Designing a minibinder against a nuclear transport factor 2 family protein

How do you cover a surface where aromatic rings lie among charged side chains and exposed backbone, burying the greasy parts without stranding the polar ones? That is the problem posed by this site on a nuclear transport factor 2 family protein from the Terrabacteria group. Every structure here is modeled, and every effect on binding is an estimate that no experiment has tested.

The target sequence is MSSSESSPRSTSASGLSDIEVVEALGREFFQALDARDPRRLRHTLAANATFRGLPHHAPIRPADEIVAWFGTVVSSYPNAHWDVTDVIATSDRAAVQFVIREYSARYGREIISEQLVMIRVAAGKIVSIVGYYDTAEFHRVFWDGQ

Our starting binder, 80 residues long, is GYTEEEKKKNFETMLKILVRQLKEPAKEVKEKHPENLEEKVKEIALETLKEIEAMFFSPIEDIEETADELKERLIEEVEN

A model of the two together, with the target as the first chain:
Amino acid sequence: MSSSESSPRSTSASGLSDIEVVEALGREFFQALDARDPRRLRHTLAANATFRGLPHHAPIRPADEIVAWFGTVVSSYPNAHWDVTDVIATSDRAAVQFVIREYSARYGREIISEQLVMIRVAAGKIVSIVGYYDTAEFHRVFWDGQ
Amino acid sequence: GYTEEEKKKNFETMLKILVRQLKEPAKEVKEKHPENLEEKVKEIALETLKEIEAMFFSPIEDIEETADELKERLIEEVEN
């Protein structure tokens, strides 16, 4: 009867659902960051993407400035690593839980921070990132040890 | 990895971003506390840099010097 009449739309030709694309983008952002690979990092972002990591300030934009921002940090801390531990994704956003790990020669131990970002995705690219982290944990580890 | 030239360029971009983000708070300090402008702008700069340390869970080795540079740029921005 009619087994072959219509081709799938171009979006279905990728073989990935929207949720799988969103999850993969959330993971790839941190993998590119951890690899210190600014071209991979930039590729995850829409050109007009925004990043809000400082909750009381305007977001950082556009994508090229986001890449420079993260580039300053990761190049200053070559021993820091970002490890994604969970992703909860919908078709257009994800919560990405991760751990920052860094061996600190100053303190003689590995320093670990659990954090979360919320990303929004459109047209296969990250369009916004909002970061959530615990400032009191950093103060106890680094400032109280002075 | 990153070359020394790339690191310098990225750092300058970070400072430019921070000036853009903090110029309105610095203008508010000038309006409300002009007698304490340098001190309060330095406090804002340092507080913001500490948030960045927490965001990346990594200490900024030159944080006092970076805060002074950010303060100087912010004061120049609001005094023009």
């Amino acid at each position: 009867m009619s087994s072959s009449e219509s081709s799938p739309r171009s979006t279905s030709a990728s073989g990935l659902s929207d949720i799988e694309v969103v999850e993969a983008l959330g993971r790839e952002f941190f993998q590119a960051l951890d690899a210190r690979d600014p071209r991979r990092l930039r590729h995850t972002l829409a050109a007009n993407a925004t990043f809000r990591g400082l909750p009381h300030h305007a977001p950082i934009r556009p994508a090229d400035e986001i890449v420079a921002w993260f580039g300053t940090v990761v190049s200053s801390y070559p021993n820091a690593h970002w490890d994604v531990t969970d992703v909860i994704a919908t078709s257009d956003r994800a919560a990405v839980q991760f751990v920052i790990r860094e061996y600190s020669a100053r303190y003689g131990r590995e320093i670990i921070s659990e954090q979360l970002v919320m990303i929004r995705v459109a047209a296969g690219k990250i369009v916004s990132i909002v970061g959530y982290y615990d400032t009191a944990e950093f103060h106890r580890v680094f400032w109280d040890g002075q | 990895g990153y070359t020394e030239e790339e690191k310098k360029k990225n750092f300058e971009t970070m400072l430019k971003i921070l000036v853009r983000q903090l110029k309105e708070p610095a203008k508010e300090v000038k309006e409300k506390h002009p007698e304490n402008l340098e001190e309060k702008v330095k406090e804002i700069a340092l507080e913001t840099l500490k948030e960045i340390e927490a965001m990346f869970f990594s200490p900024i080795e030159d944080i006092e010097e970076t805060a002074d540079e950010l303060k100087e740029r912010l004061i120049e921005e609001v005094e023009n």

It meets the target mainly through its first helix, the end of its second, and the loop that follows. Substitutions are always in the binder, and each mutant is made from and compared with the parent, the best design up to that point.

We begin with Phe57Pro. The loop phenylalanine lies against a patch that includes target Ile111, Ser113, Phe138 and Phe142. Following this substitution, the binder is predicted to hold the target more tightly. Proline sits against different target residues, Tyr77, Ala80, Ile100 and Glu102, while binder Glu51 gains a hydrogen bond to target His56. Its ring restricts the backbone, which may set the loop in a shape that suits the site. This mutant becomes the parent.

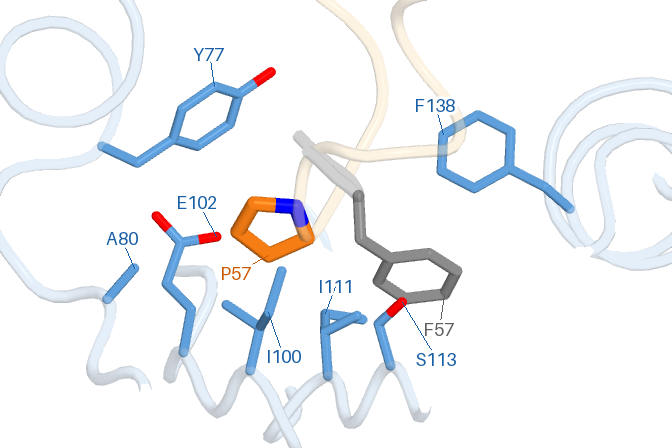
Phe57Pro near target Tyr77, Ile100, Glu102 and Ile111, with the old side chain gray, the new one orange and the target's residues blue. Only one of the repeated predictions is pictured each time, with dashes for its possible hydrogen bonds; a bond that most other predictions lack is treated as absent in the text.

Now take Ile52Val with Glu61Pro. Ile52 rests on target Trp69, and Glu61 only grazes target Arg106. The mutant's predicted affinity seems lower than the parent's. Valine still reaches Trp69 and proline meets target Tyr77, but binder Ala54 loses target Thr135. A smaller side chain may cover the tryptophan less well, though we cannot separate the two substitutions. The parent stays.

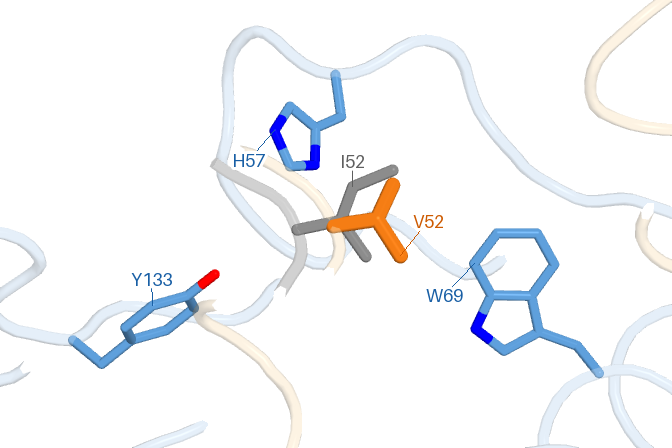
Ile52Val with target His57, Trp69 and Tyr133.

Arg20Trp replaces a first-helix arginine that forms a salt bridge with target Glu65. If we introduce it, the computed verdict is a large impairment, and we keep the parent. The mutant cannot be placed reliably on the target, so we have no new contacts to read. Losing the charge pair is a plausible cause, as is the bulk of the indole.

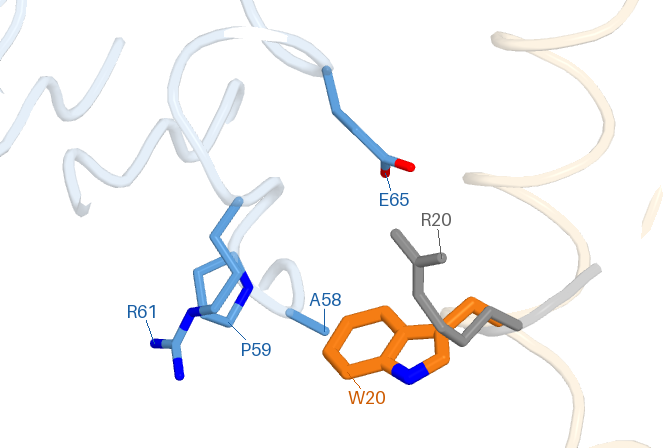
Arg20Trp with target Ala58, Pro59, Arg61 and Glu65.

Next door is Gln21Asp. The glutamine touches target Ala58 and hydrogen-bonds to its backbone. Under this substitution, modeled binding is worse. Aspartate keeps the touch but loses the bond, probably because it is shorter and has no side-chain hydrogen to donate. Glutamine stays.

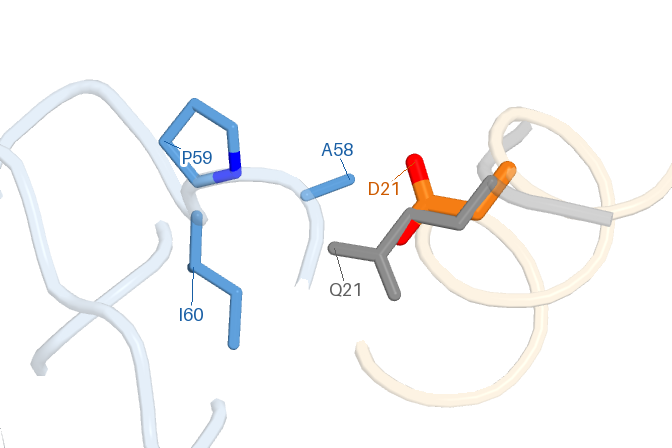
Gln21Asp with target Ala58, Pro59 and Ile60.

Met55Lys changes a second-helix residue that nestles among target Phe51, Phe70 and Tyr133, its backbone bonded to target Gln115. Compared with the parent, it is predicted to reduce affinity sharply. Lysine adds hydrogen bonds with target Ser113 and Gln115 but leaves both phenylalanines. Those bonds probably cannot repay the cost of burying a charge in an aromatic pocket, and methionine remains.

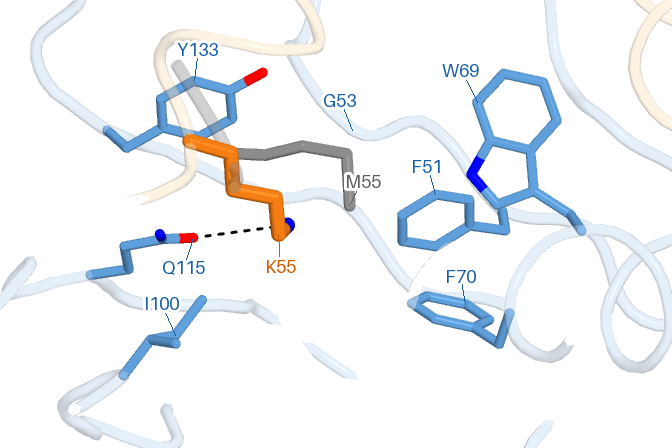
Met55Lys with target Phe51, Phe70, Gln115 and Tyr133.

Lys7Asn and Leu18Ile come together in the first helix, where Lys7 lies against target Ser75 and Leu18 against target Trp69. The comment from the model is that this pair seems to hurt binding. Asparagine scarcely reaches Ser75, while isoleucine still meets Trp69. Either the shorter reach or isoleucine's branching close to the helix backbone could be responsible. Neither is kept.

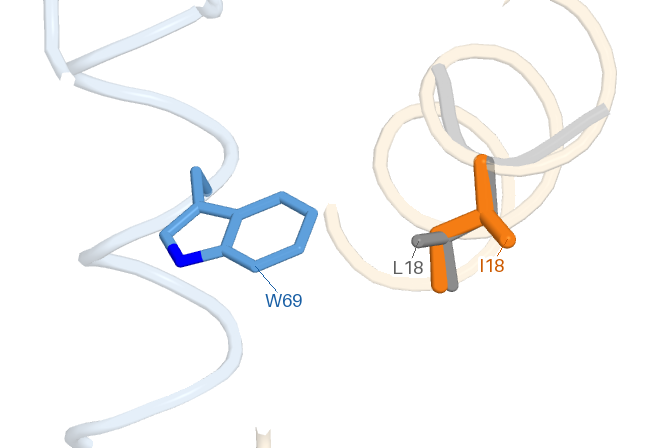
Leu18Ile with target Trp69.

Consider Glu51Asp with Pro59Val. Glu51 touches target Leu54 and bonds to target His56. Binder Pro59 lies against target Tyr107, Phe138 and Phe142, with backbone bonds to target Tyr77 and Arg106. Following these substitutions, the binder is expected to bind far less tightly. Aspartate keeps glutamate's partners and adds target His57, but valine ends up by target Val73 and Ser76, and the binder shifts. Leaving the aromatic cluster is the likelier cost, although this pair cannot prove it. We keep the parent.

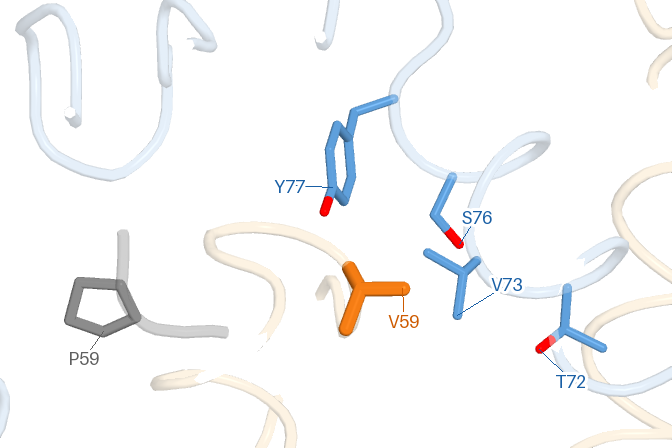
Pro59Val near target Val73, Ser76 and Tyr77, with the old binder laid onto the new pose.

Now we pair Glu61Pro with Thr66Ile. Glu61 has only its glancing contact with target Arg106, and Thr66, in the third helix, makes no lasting contact with the target. This mutant's affinity appears higher in the prediction. Pro61 rests on target Tyr77, and binder Glu51 gains a backbone bond to target Tyr133, while Ile66 still has no steady partner on the target. Proline may stiffen the loop and isoleucine may act within the binder, but the credit cannot be divided. Both are carried into the new parent.

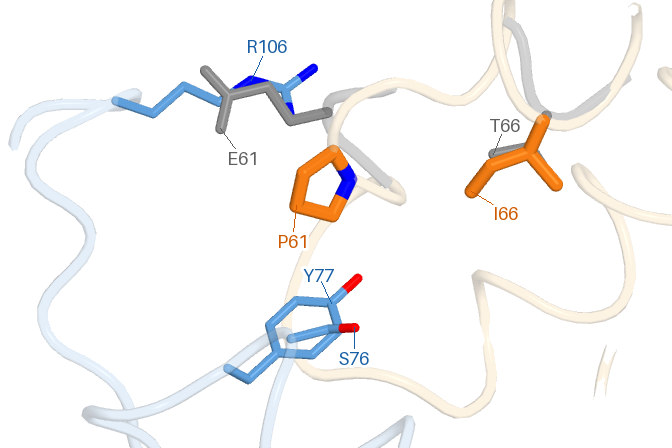
Glu61Pro and Thr66Ile, with target Ser76, Tyr77 and Arg106.

Met14Ile alters a first-helix residue lying across target Trp69 and Thr72. If it is introduced, the predicted verdict is impairment, so methionine stays. Isoleucine touches the same residues, and the contacts do not explain the loss. Perhaps a flexible, unbranched chain follows this surface more closely.

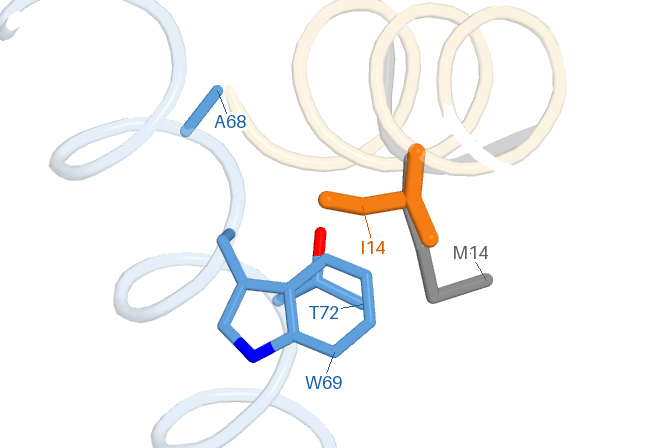
Met14Ile with target Ala68, Trp69 and Thr72.

Next we combine Glu53Lys with Pro61Glu. Glu53 lies against target Phe138, and Pro61 against target Tyr77. Under these substitutions, computed binding is much worse. Lysine turns to target Tyr77 and Trp143, Glu61 finds no steady partner, and binder Pro57 and Pro59 both lose their hold on Tyr77. The loop seems to be unseated, whether by the charge reversal, the missing proline or both. The parent stands.

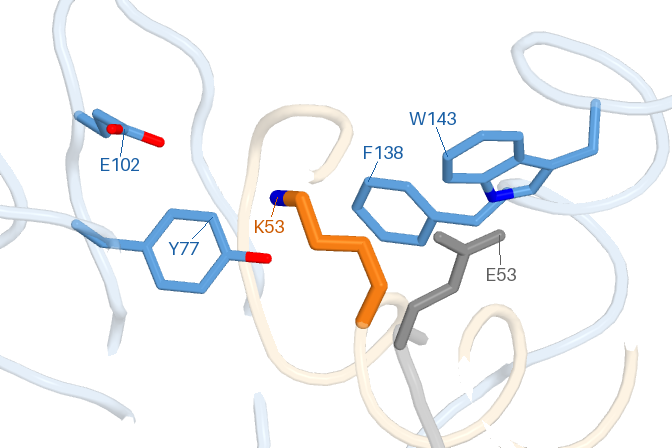
Glu53Lys with target Tyr77, Glu102, Phe138 and Trp143.

Then come Pro57Gly and Ser58Ala. Pro57 touches target Tyr77, Ile100 and Glu102, while Ser58 hydrogen-bonds to that glutamate and lies against target Tyr107 and Phe142. Relative to the parent, the pair is predicted to reduce affinity greatly. Glycine only brushes the target, and alanine keeps a backbone bond to Tyr77 but has no hydroxyl for Glu102. A looser loop and a missing bond could each contribute, and neither substitution is kept.

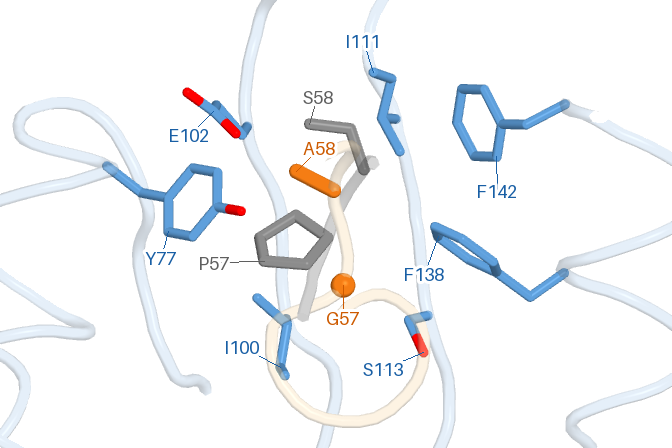
Pro57Gly and Ser58Ala with target Tyr77, Ile100, Glu102 and Phe142.

Arg20Gln with Pro59Ala changes two separate regions. Arg20 pairs with target Glu65, and binder Pro59 now sits among target Tyr107, Phe138, Phe142 and Trp143. The model's comment is that this seems to hurt binding badly. No dependable arrangement of the complex emerges. Glutamine cannot form a salt bridge, and alanine offers the aromatic rings less surface, so either could be the cause. We keep the parent.

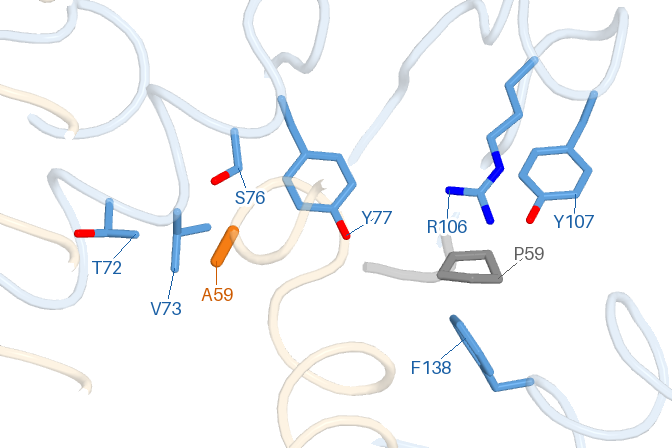
Pro59Ala near target Tyr77, Tyr107 and Phe138, with the mutant laid onto the earlier design's pose.

Now try Ile52Val with Pro57Phe. Ile52 rests on target Trp69, and Pro57 on target Tyr77, Ile100 and Glu102. Following these substitutions, we expect far weaker binding. Valine keeps Trp69, while phenylalanine returns to the patch around target Ile111, and binder Glu51 loses target Leu54 and Tyr133. This fits the earlier preference for proline, though valine may share the blame. The parent is unchanged.

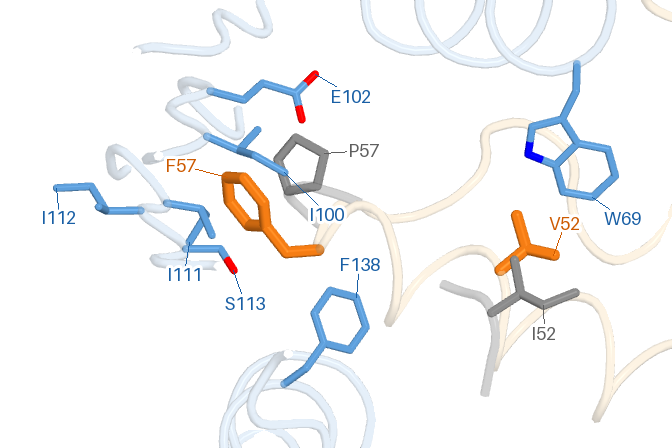
Pro57Phe and Ile52Val with target Trp69, Ile100, Ile111 and Phe138.

Gln21Val with Ser58Leu replaces two hydrogen-bonding side chains, one directed at the backbone of target Ala58 and the other at target Glu102. The mutant's modeled affinity seems much lower. Both side-chain bonds disappear, and leucine leaves target Tyr107 and Phe142 for neighbors that include Ser104 and Ile111. Hydrocarbon against a carboxylate is probably a poor exchange for a hydroxyl, but valine may cost something too. Neither is carried forward.

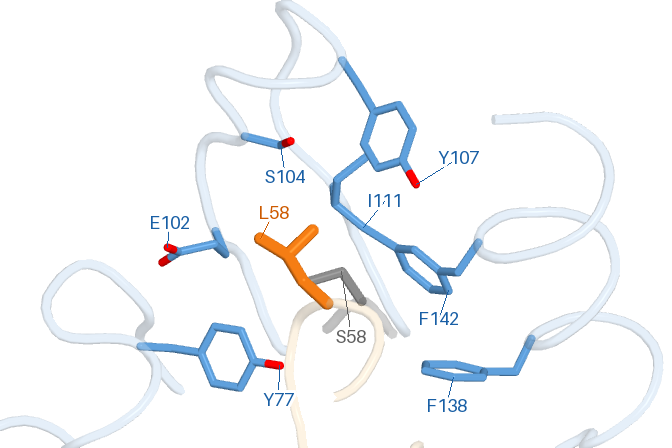
Ser58Leu with target Tyr77, Glu102, Ser104 and Ile111.

Pro59Trp comes alone, at the proline held by target Tyr107, Phe138, Phe142 and Trp143. If we introduce it, the computed verdict is impairment. Tryptophan lands outside that cluster, on target Thr72, and the binder shifts, its Met55 losing the backbone bond to target Gln115. As with valine and alanine, the inference is that proline's compact ring and constrained backbone are hard to imitate here. Proline stays.

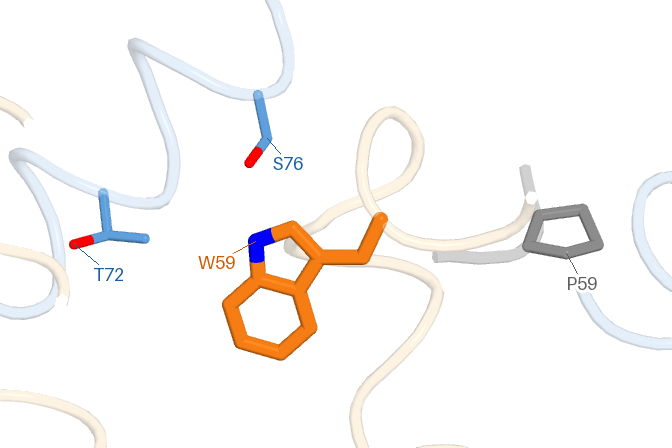
Pro59Trp near target Thr72 and Ser76, with the old binder laid onto the new pose.

Back in the first helix, we have Phe11Tyr with Gln21Arg. Phe11 makes a backbone hydrogen bond with target Thr72, and Gln21 bonds to the backbone of target Ala58. Under this pair, predicted binding is essentially unaffected. Tyrosine preserves the Thr72 bond, while arginine gives up Ala58 and lies against target His57. A long side chain may thus make up for the lost bond, unless the substitutions offset each other. With no clear gain, the parent stays.

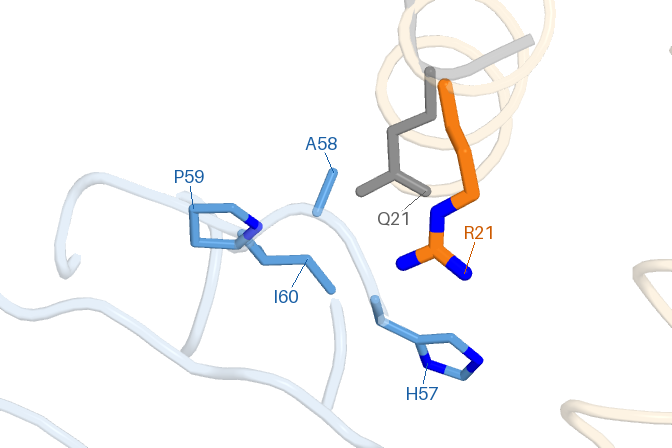
Gln21Arg with target His57, Ala58, Pro59 and Ile60.

Consider Tyr2Ile with Pro57Ile. Tyr2 spreads over target Arg36, Pro38, Gly71 and Val74, and Pro57 meets target Tyr77, Ile100 and Glu102. Compared with the parent, these substitutions are predicted to reduce affinity severely. Ile2 hardly reaches the target. Ile57 keeps proline's partners and adds target Ile111, yet binder Pro59 loses its backbone bond to Tyr77. The missing aromatic ring, an altered loop shape or both may be responsible, and the parent stands.

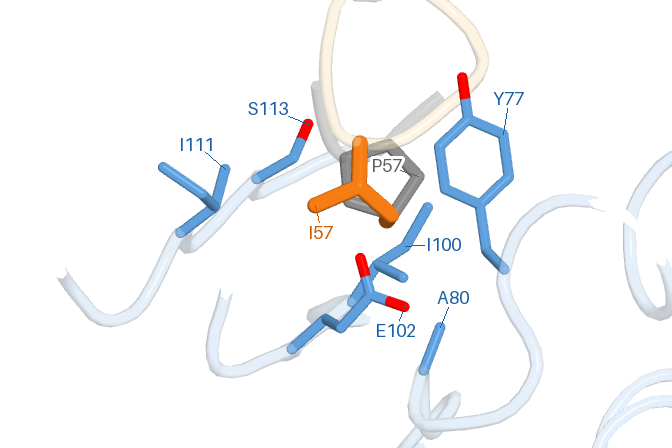
Pro57Ile with target Tyr77, Ile100, Glu102 and Ile111.

The best design overall therefore carries Phe57Pro, Glu61Pro and Thr66Ile. It is predicted to bind far better than the start, with a confidently modeled interface.

Its sequence is GYTEEEKKKNFETMLKILVRQLKEPAKEVKEKHPENLEEKVKEIALETLKEIEAMFPSPIPDIEEIADELKERLIEEVEN

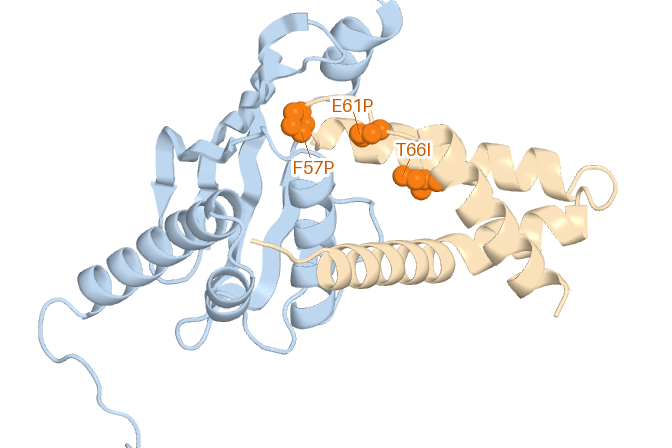
The final complex, with the target pale blue, the binder pale orange and the side chains that differ from the start as orange spheres.

So what does this target want? The predictions favor a constrained binder loop, with Pro57 against target Tyr77 and Ile100, a small hydroxyl at 58 for target Glu102, and Pro59 in the cluster of target Tyr107, Phe138, Phe142 and Trp143. Pro61 beside target Tyr77 is favored too, though its benefit appears only together with Ile66.

Along the binder's helices, they favor uncharged Met55 by target Phe51 and Tyr133, and hydrophobic cover for target Trp69 from Met14, Ile17, Leu18 and Ile52. They also favor a positive Arg20 opposite target Glu65 and a long polar side chain at binder position 21. Binder Tyr2, Lys7, Glu51 and Glu53 seem worth keeping, although each was changed only alongside another residue.

The models advise against a charge at 55, a short acid at 21, isoleucine at 14, and replacing the loop prolines or their neighboring serine. Larger side chains and extra hydrogen bonds do not reliably raise predicted affinity here, where the shape of the loop appears to count for more.